An exposed patch of β-strands poses an awkward chemical problem: a binder has to cover greasy side chains while accommodating the charges and backbone groups beside them, which would otherwise pair with water. Here the patch belonged to a DUF2577 domain-containing protein from Bacillota, and the partner was a two-helix, 63-residue minibinder.

Target sequence: MLDIIKKASLGAVANTNPVSLAYGLVTVADPLEVELNQRIRLSGAALVLPETVMESSVEFNGTKHTVRRGLMPGDRVLLMRMQGGQSYIVLDRLVEP

Starting binder: SELERLKRELRRRAEEISREMMSILEEIERNGETEESEARVFRLLAEKAEVMAQLERVIRALA

A model of the two together, with the target as the first chain:
């Protein structure tokens, strides 16, 4: 009896918010546009782009040494749907095949 | 040099972590997200963040 109630409860929770992580495809780098599931284009206020996924480099004697390159069209990115469901944060740039 | 070798190894590790995360995200698309699959992705993300922090320190040391 308890196990059946637990399974029903887990099913109900899964149906209300079953997926929070996804990956997207960068279609435009600047201004950033990301396509999610071929149905949704995310841009502007729908995307949060933290500094941790922006280009990162160190400069020494006028020479730039890249630590992490910026986003480019064709890149895949890790997305998390934020509470409220209308915006996504870009958590990471994934390796392209 | 030892630092040049470490830089290359850190870049390789970051790429490996990203490929692992992408594989898990493909599983999530097919089979749905679970607490376990979400935890796996966040653990890998944290590991990659540490690898990238180490990479920055190595690049500064080489500069």
């Amino acid at each position: 009896m308890l196990d059946i109630i637990k399974k029903a409860s887990l099913g109900a929770v899964a149906n209300t918010n079953p997926v929070s992580l996804a990956y997207g495809l960068v279609t435009v780098a600047d201004p950033l546009e990301v396509e999610l599931n071929q149905r949704i284009r995310l841009s502007g206020a729908a995307l949060v782009l933290p500094e941790t996924v922006m280009e990162s480099s160190v400069e020494f004697n006028g020479t730039k040494h890249t630590v992490r390159r910026g986003l480019m069209p064709g890149d895949r990115v890790l997305l998390m749907r934020m509470q409220g469901g209308q915006s996504y944060i870009v958590l990471d740039r994934l390796v392209e095949p | 040099s030892e630092l040049e070798r470490l830089k290359r190894e850190l870049r390789r590790r970051a790429e490996e972590i990203s490929r692992e995360m992408m594989s898990i995200l493909e599983e999530i698309e097919r089979n749905g997200e679970t607490e376990e699959s979400e935890a796996r992705v966040f653990r890998l993300l944290a590991e990659k963040a540490e690898v990238m922090a180490q990479l920055e320190r190595v690049i500064r040391a080489l500069a």

All structures and effects below came from computed predictions, and none was measured. Residues are the binder's unless marked as the target's.

The first mutant was Arg19→Pro + Phe42→Tyr. Arg19 in helix 1 had no steady partner, while Phe42 in helix 2 rested on target Leu21, Met80 and Leu91. With this pair included, the binder was predicted to fall far behind the starting design. No reliable pose emerged. Proline may have disrupted the helix, or the new hydroxyl may have suited its greasy surroundings poorly.

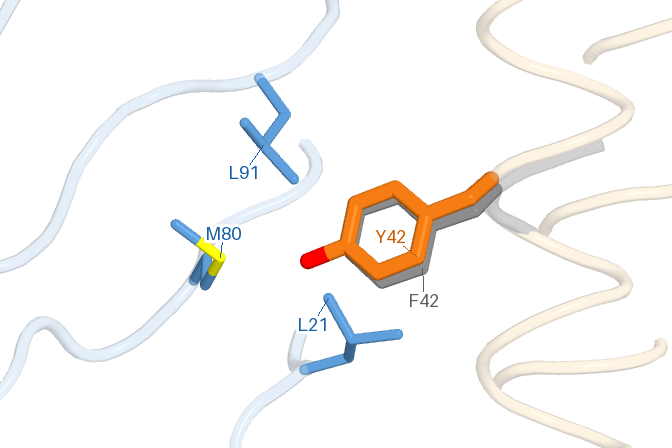
Phe42→Tyr beside target Leu21, Met80 and Leu91, with the old side chain gray, the new one orange and target residues blue. Only one of the repeated predictions is pictured each time, with dashes for its possible hydrogen bonds; the text follows the consensus of the predictions, so the two can differ.

In Leu6→Arg + Glu15→Ala + Arg57→Asp, only Glu15 in helix 1 had a regular contact, target Val95. Computed against the running best, the outcome was positive for binding, and all three were kept. None of the new residues steadily touched the target, although Ala63 gained target His65. The contacts did not really explain the gain.

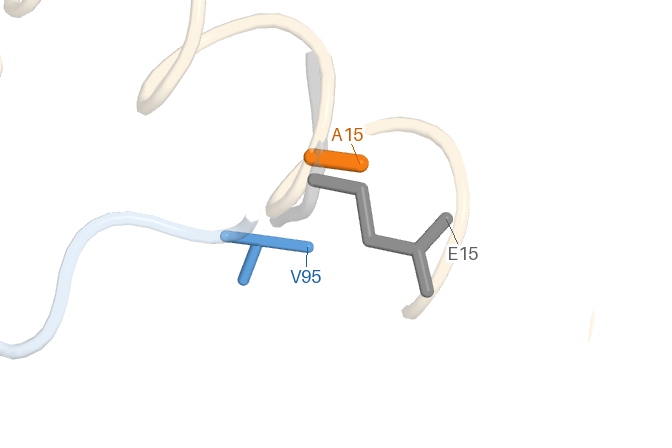
Glu15→Ala beside target Val95.

Next came Arg11→Pro + Leu25→Lys + Glu56→Leu + Ile59→Met. Arg11 was unengaged, Leu25 in helix 1 covered target Leu21 and Leu78, and the other two met target Val67 from helix 2. Set against the running best, this mutant was a far weaker predicted binder. It could not be placed confidently, perhaps because of the helical proline or a charge pushed among leucines.

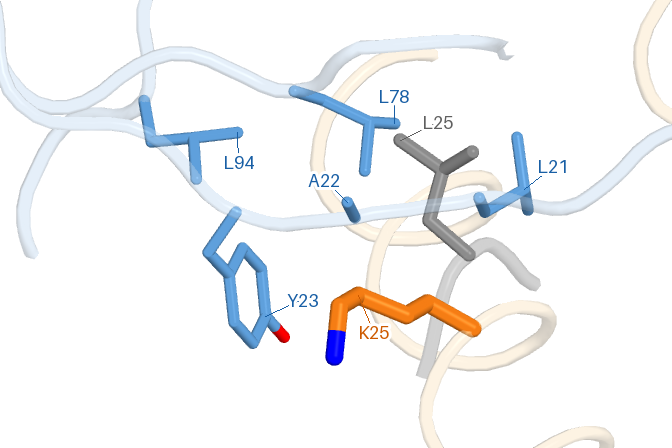
Leu25→Lys among target Leu21, Tyr23 and Leu78.

Glu26→Met + Glu33→Gln + Glu35→Arg + Glu47→Gln replaced four acids. Glu26 lay against target Tyr23, loop residue Glu33 hydrogen-bonded to target Ser20 and Leu21, and the others lacked steady partners. Carrying these mutations, the binder was improved in modelled binding and became the running best. Met26 kept its contact, Gln33 bonded to the backbone of target Val19 and Leu21, Arg35 reached target Asn15, and Glu29 gained a hydrogen bond to target Tyr23. Neutral side chains may have been cheaper to bury, but no mutation was isolated.

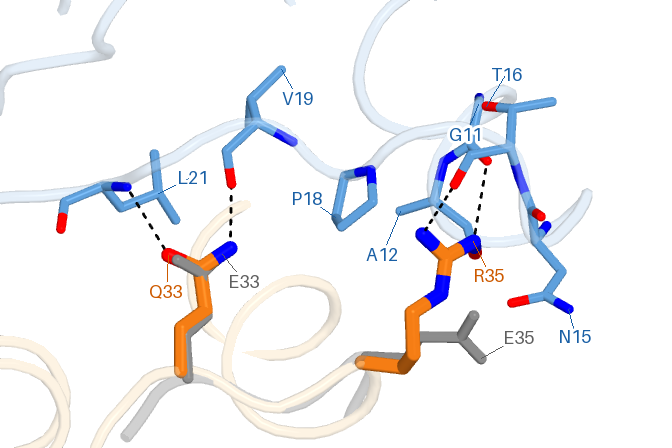
Glu33→Gln + Glu35→Arg near target Asn15, Val19 and Leu21, with the old binder laid onto the new pose.

Arg19→Tyr + Met26→Glu changed a noncontacting residue and restored the acid beside target Tyr23. With both included, the binder was expected to underperform the running best. Tyr19 reached target Pro97 and Glu26 hydrogen-bonded to target Tyr23, but Glu29 lost that tyrosine. Possibly the two acids competed for one hydroxyl.

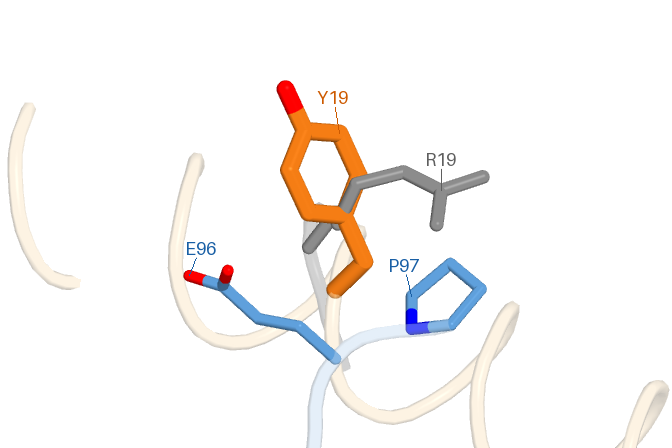
Arg19→Tyr near target Glu96 and Pro97.

Ser18→Thr + Leu25→Arg + Leu45→Phe + Lys48→Arg spanned both helices. Ser18 touched target Leu94 and Val95; Leu25, target Leu21, Ala22, Tyr23 and Leu78; and Leu45, target Ile5, Leu78, Leu91 and Asp92. Lys48 formed a salt bridge with that aspartate. The computed outcome was strongly negative for binding. No dependable pose remained, and burying Arg25 was one plausible cause.

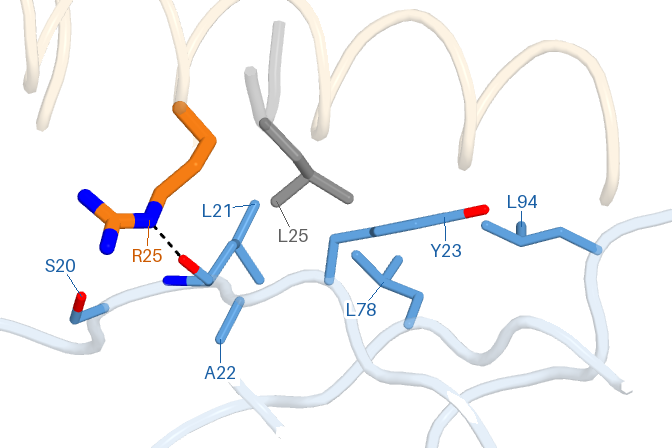
Leu25→Arg among target Leu21, Ala22, Tyr23 and Leu78.

Leu25→Pro + Gln33→Arg altered the same leucine and the loop's link to the target backbone. This mutant was modelled as a much weaker binder than the running best. The pose shifted: Pro25 retained only target Tyr23 and Leu78, and Arg33 traded the backbone bonds for contact with target Pro18. Proline, lacking an amide hydrogen, may have distorted helix 1.

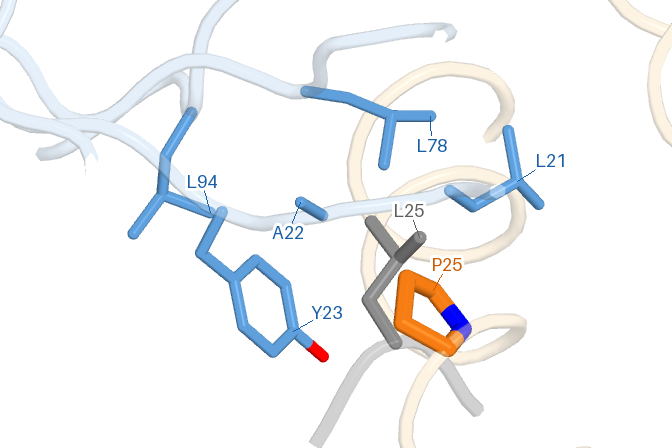
Leu25→Pro facing target Leu21, Tyr23 and Leu78.

Ser18→Ala + Arg60→Glu changed the serine on target Leu94 and Val95 and a helix 2 arginine on target Val58. Carrying both, the binder was severely impaired in predicted binding. Ala18 kept only target Leu94, and Glu60 merely grazed the valine. These modest losses hardly explained so large a drop, though the charge reversal may have contributed.

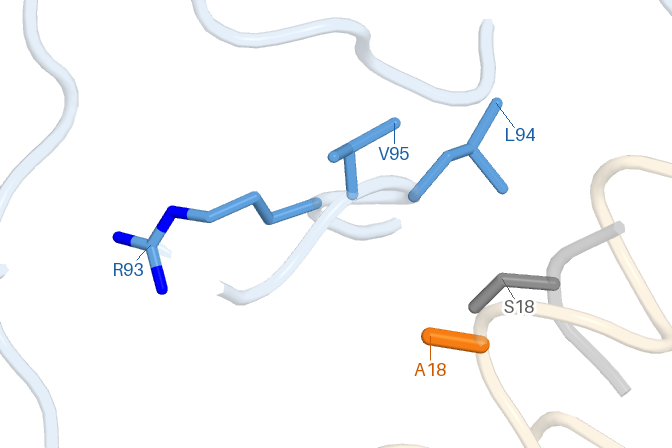
Ser18→Ala beside target Arg93, Leu94 and Val95.

In Lys48→Gly + Arg60→Leu, the lysine had paired with target Asp92 and hydrogen-bonded to the backbone of target Arg93, while Arg60 touched target Val58. With these included, the binder was predicted to trail the running best badly. Its placement became uncertain. Glycine could supply neither polar link and probably loosened the helix too.

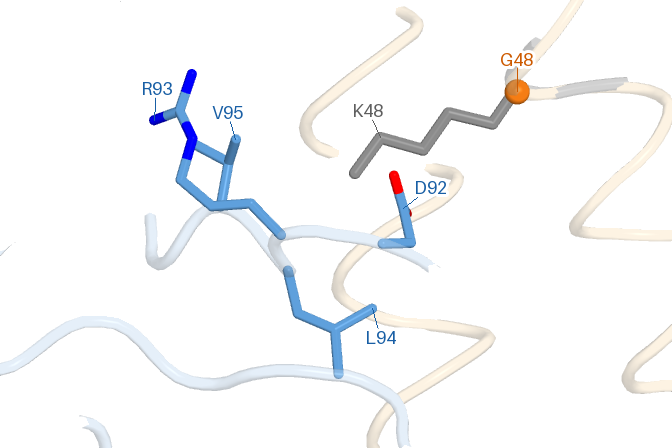
Lys48→Gly near target Asp92 and Arg93, with the mutant laid onto the earlier pose.

Met22→Leu + Leu45→His followed. Met22 in helix 1 leaned on target Tyr23 and Arg76, and Leu45 sat where the target's hydrophobic patch met its Asp92. The computed comparison came out positive for binding, so both were carried forward. Leu22 added target Leu94, while His45 gave up the hydrophobic contacts and hydrogen-bonded to target Asp92. Either fuller packing or a second polar partner for the carboxylate could have helped.

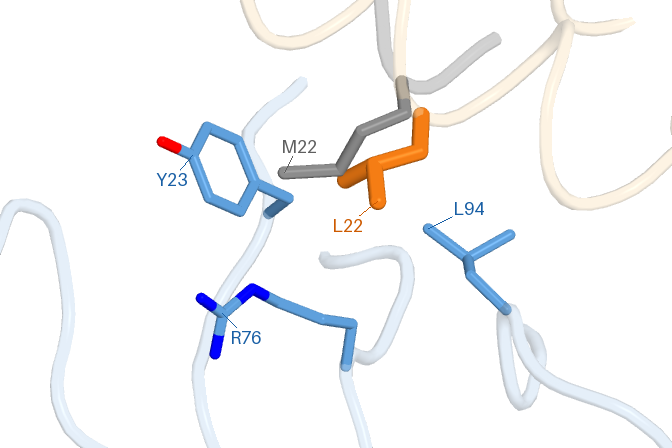
Met22→Leu among target Tyr23, Arg76 and Leu94.

Leu22→Lys + Arg35→Ala + Ala63→Gly replaced that new leucine, an arginine now without steady contacts, and the terminal alanine on target His65. Against the running best, this was a far weaker predicted binder. Lys22 held only target Tyr23, Glu29 lost its hydrogen bond, and Gly63 just brushed target Phe60 and Asn61. Target Arg76 may have repelled the lysine.

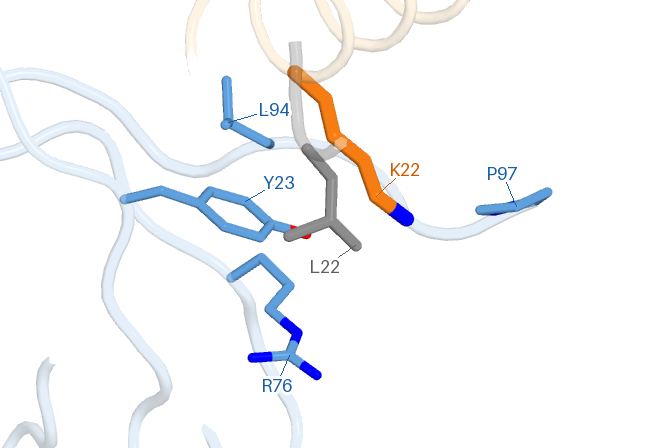
Leu22→Lys among target Tyr23, Arg76 and Leu94.

Ala63→Ile alone enlarged the residue on target His65. Carrying it, the binder was improved in computed binding and became the running best. Ile63 touched both target Phe60 and His65, and His45 picked up target Leu91. The branched side chain probably covered ring surface that a methyl could not reach.

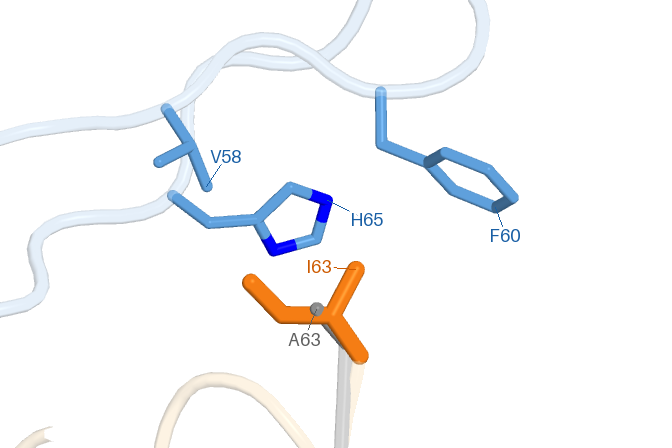
Ala63→Ile beside target Val58, Phe60 and His65.

In Arg11→Trp + Ala14→Tyr + Leu25→Trp + His45→Lys, Arg11 had grazed target Pro97 and Ala14 was unengaged. Leu25 occupied its usual patch, and His45 met target Leu91 and Asp92. With all four included, the binder was expected to do far worse than the running best. No convincing complex formed, perhaps because tryptophan was too bulky at position 25.

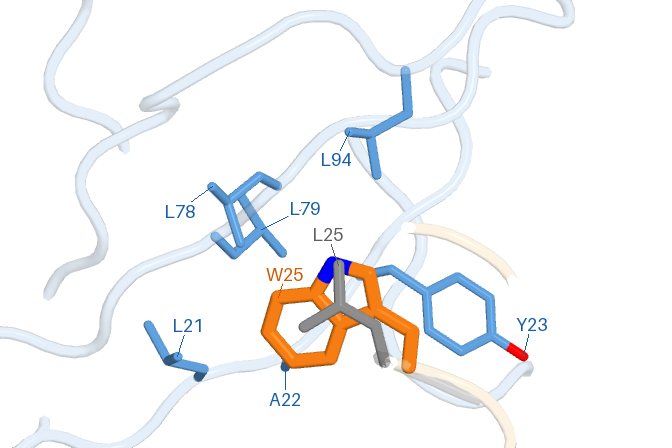
Leu25→Trp near target Leu21, Tyr23 and Leu78, with the mutant laid onto the earlier pose.

Arg60→Val shortened a side chain that by now lay on target Val67. Computed against the running best, the outcome was flat for binding, and arginine stayed. Val60 touched target Val58 instead, apparently an even exchange.

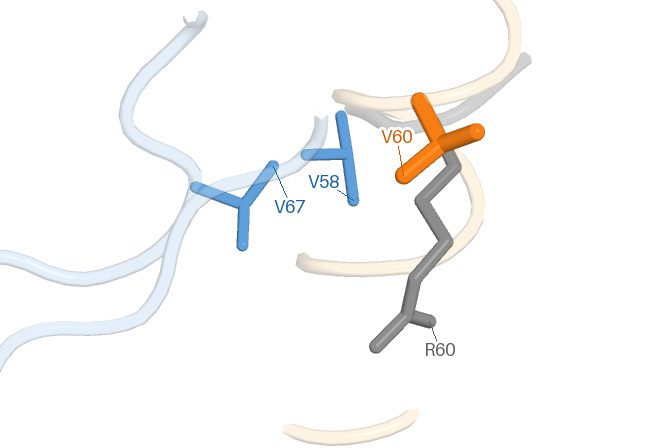
Arg60→Val near target Val58 and Val67.

Ala14→Leu + Glu29→Arg + Glu38→Asp + Ile63→Arg changed the unengaged alanine, Glu29 on target Tyr23, Glu38 on target Leu21, and Ile63 on the target's two rings. This mutant was a much weaker binder in the prediction. In a shifted pose, Leu14 reached target Pro97 and Asp38 bonded to target Tyr23, but Arg63 lost target His65. Arg29 ended up near target Arg76, suggesting repulsion.

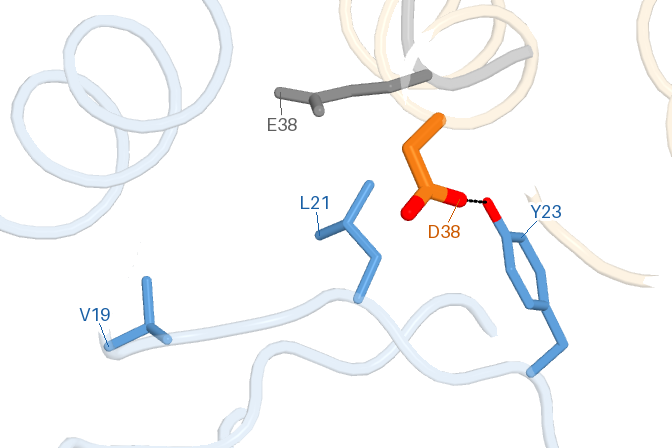
Glu38→Asp beside target Val19, Leu21 and Tyr23.

Arg60→Ile again replaced the arginine on target Val67. Carrying it, the binder was essentially unchanged in modelled binding, and the mutation was not kept. Ile60 touched the same valine, so a positive charge seemed dispensable here.

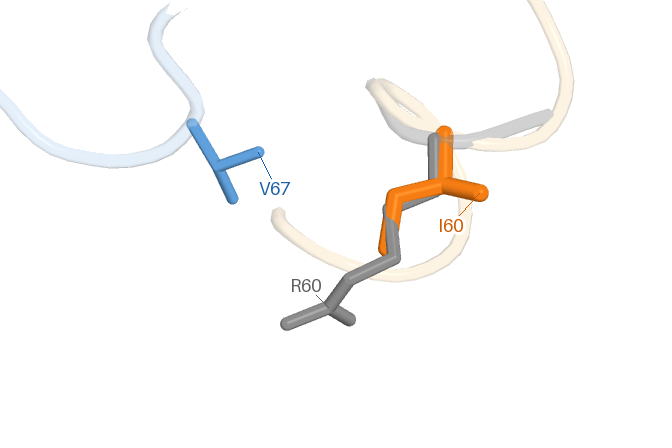
Arg60→Ile beside target Val67.

Arg11→Asp + Met21→Tyr + His45→Ala changed residues that respectively skimmed target Pro97, rested on target Leu94 and bonded to target Asp92. With these included, the binder was predicted to fall far short of the running best. It had no trustworthy pose. Crowding at position 21 or losing the histidine's contacts could have been responsible.

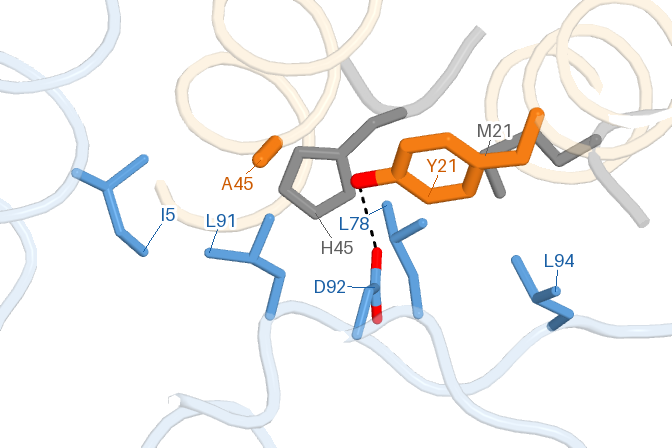
Met21→Tyr + His45→Ala near target Leu91, Asp92 and Leu94.

The overall best was therefore the Ala63→Ile mutant, which also carried Leu6→Arg + Glu15→Ala + Met22→Leu + Glu26→Met + Glu33→Gln + Glu35→Arg + Leu45→His + Glu47→Gln + Arg57→Asp. Its interface was confidently modelled, and its predicted binding was far better than the starting design's.

Final binder: SELERRKRELRRRAAEISREMLSILMEIERNGQTRESEARVFRLHAQKAEVMAQLEDVIRALI

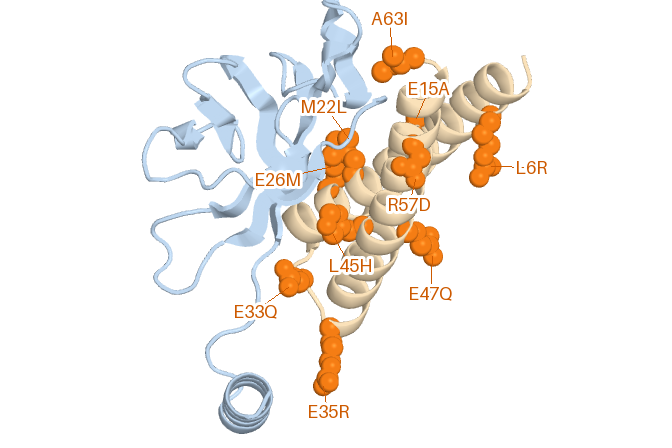
The final complex, with the target pale blue, the binder pale orange and side chains that differ from the start as orange spheres.

For this target, the predictions favored a hydrophobic center: Leu25, Val41 and Phe42 over target Leu21, Leu78 and Met80, with Met21, Leu22 and Met26 covering target Leu94 and Tyr23. Around it they favored matched polar groups, namely Glu29 for target Tyr23, Gln33 for the target backbone, and His45 and Lys48 for target Asp92. Ser18 stayed against target Leu94 and Ile59 against target Val67. Position 63 preferred isoleucine to alanine, the only gain traced to a single mutation, while position 60 accepted arginine, valine or isoleucine.

The things to avoid were less certain, because they came from combined mutations. The predictions disfavored designs with proline or glycine introduced into the helices, charge or great bulk at position 25, positive residues near target Arg76, or the loss of either partner of target Asp92.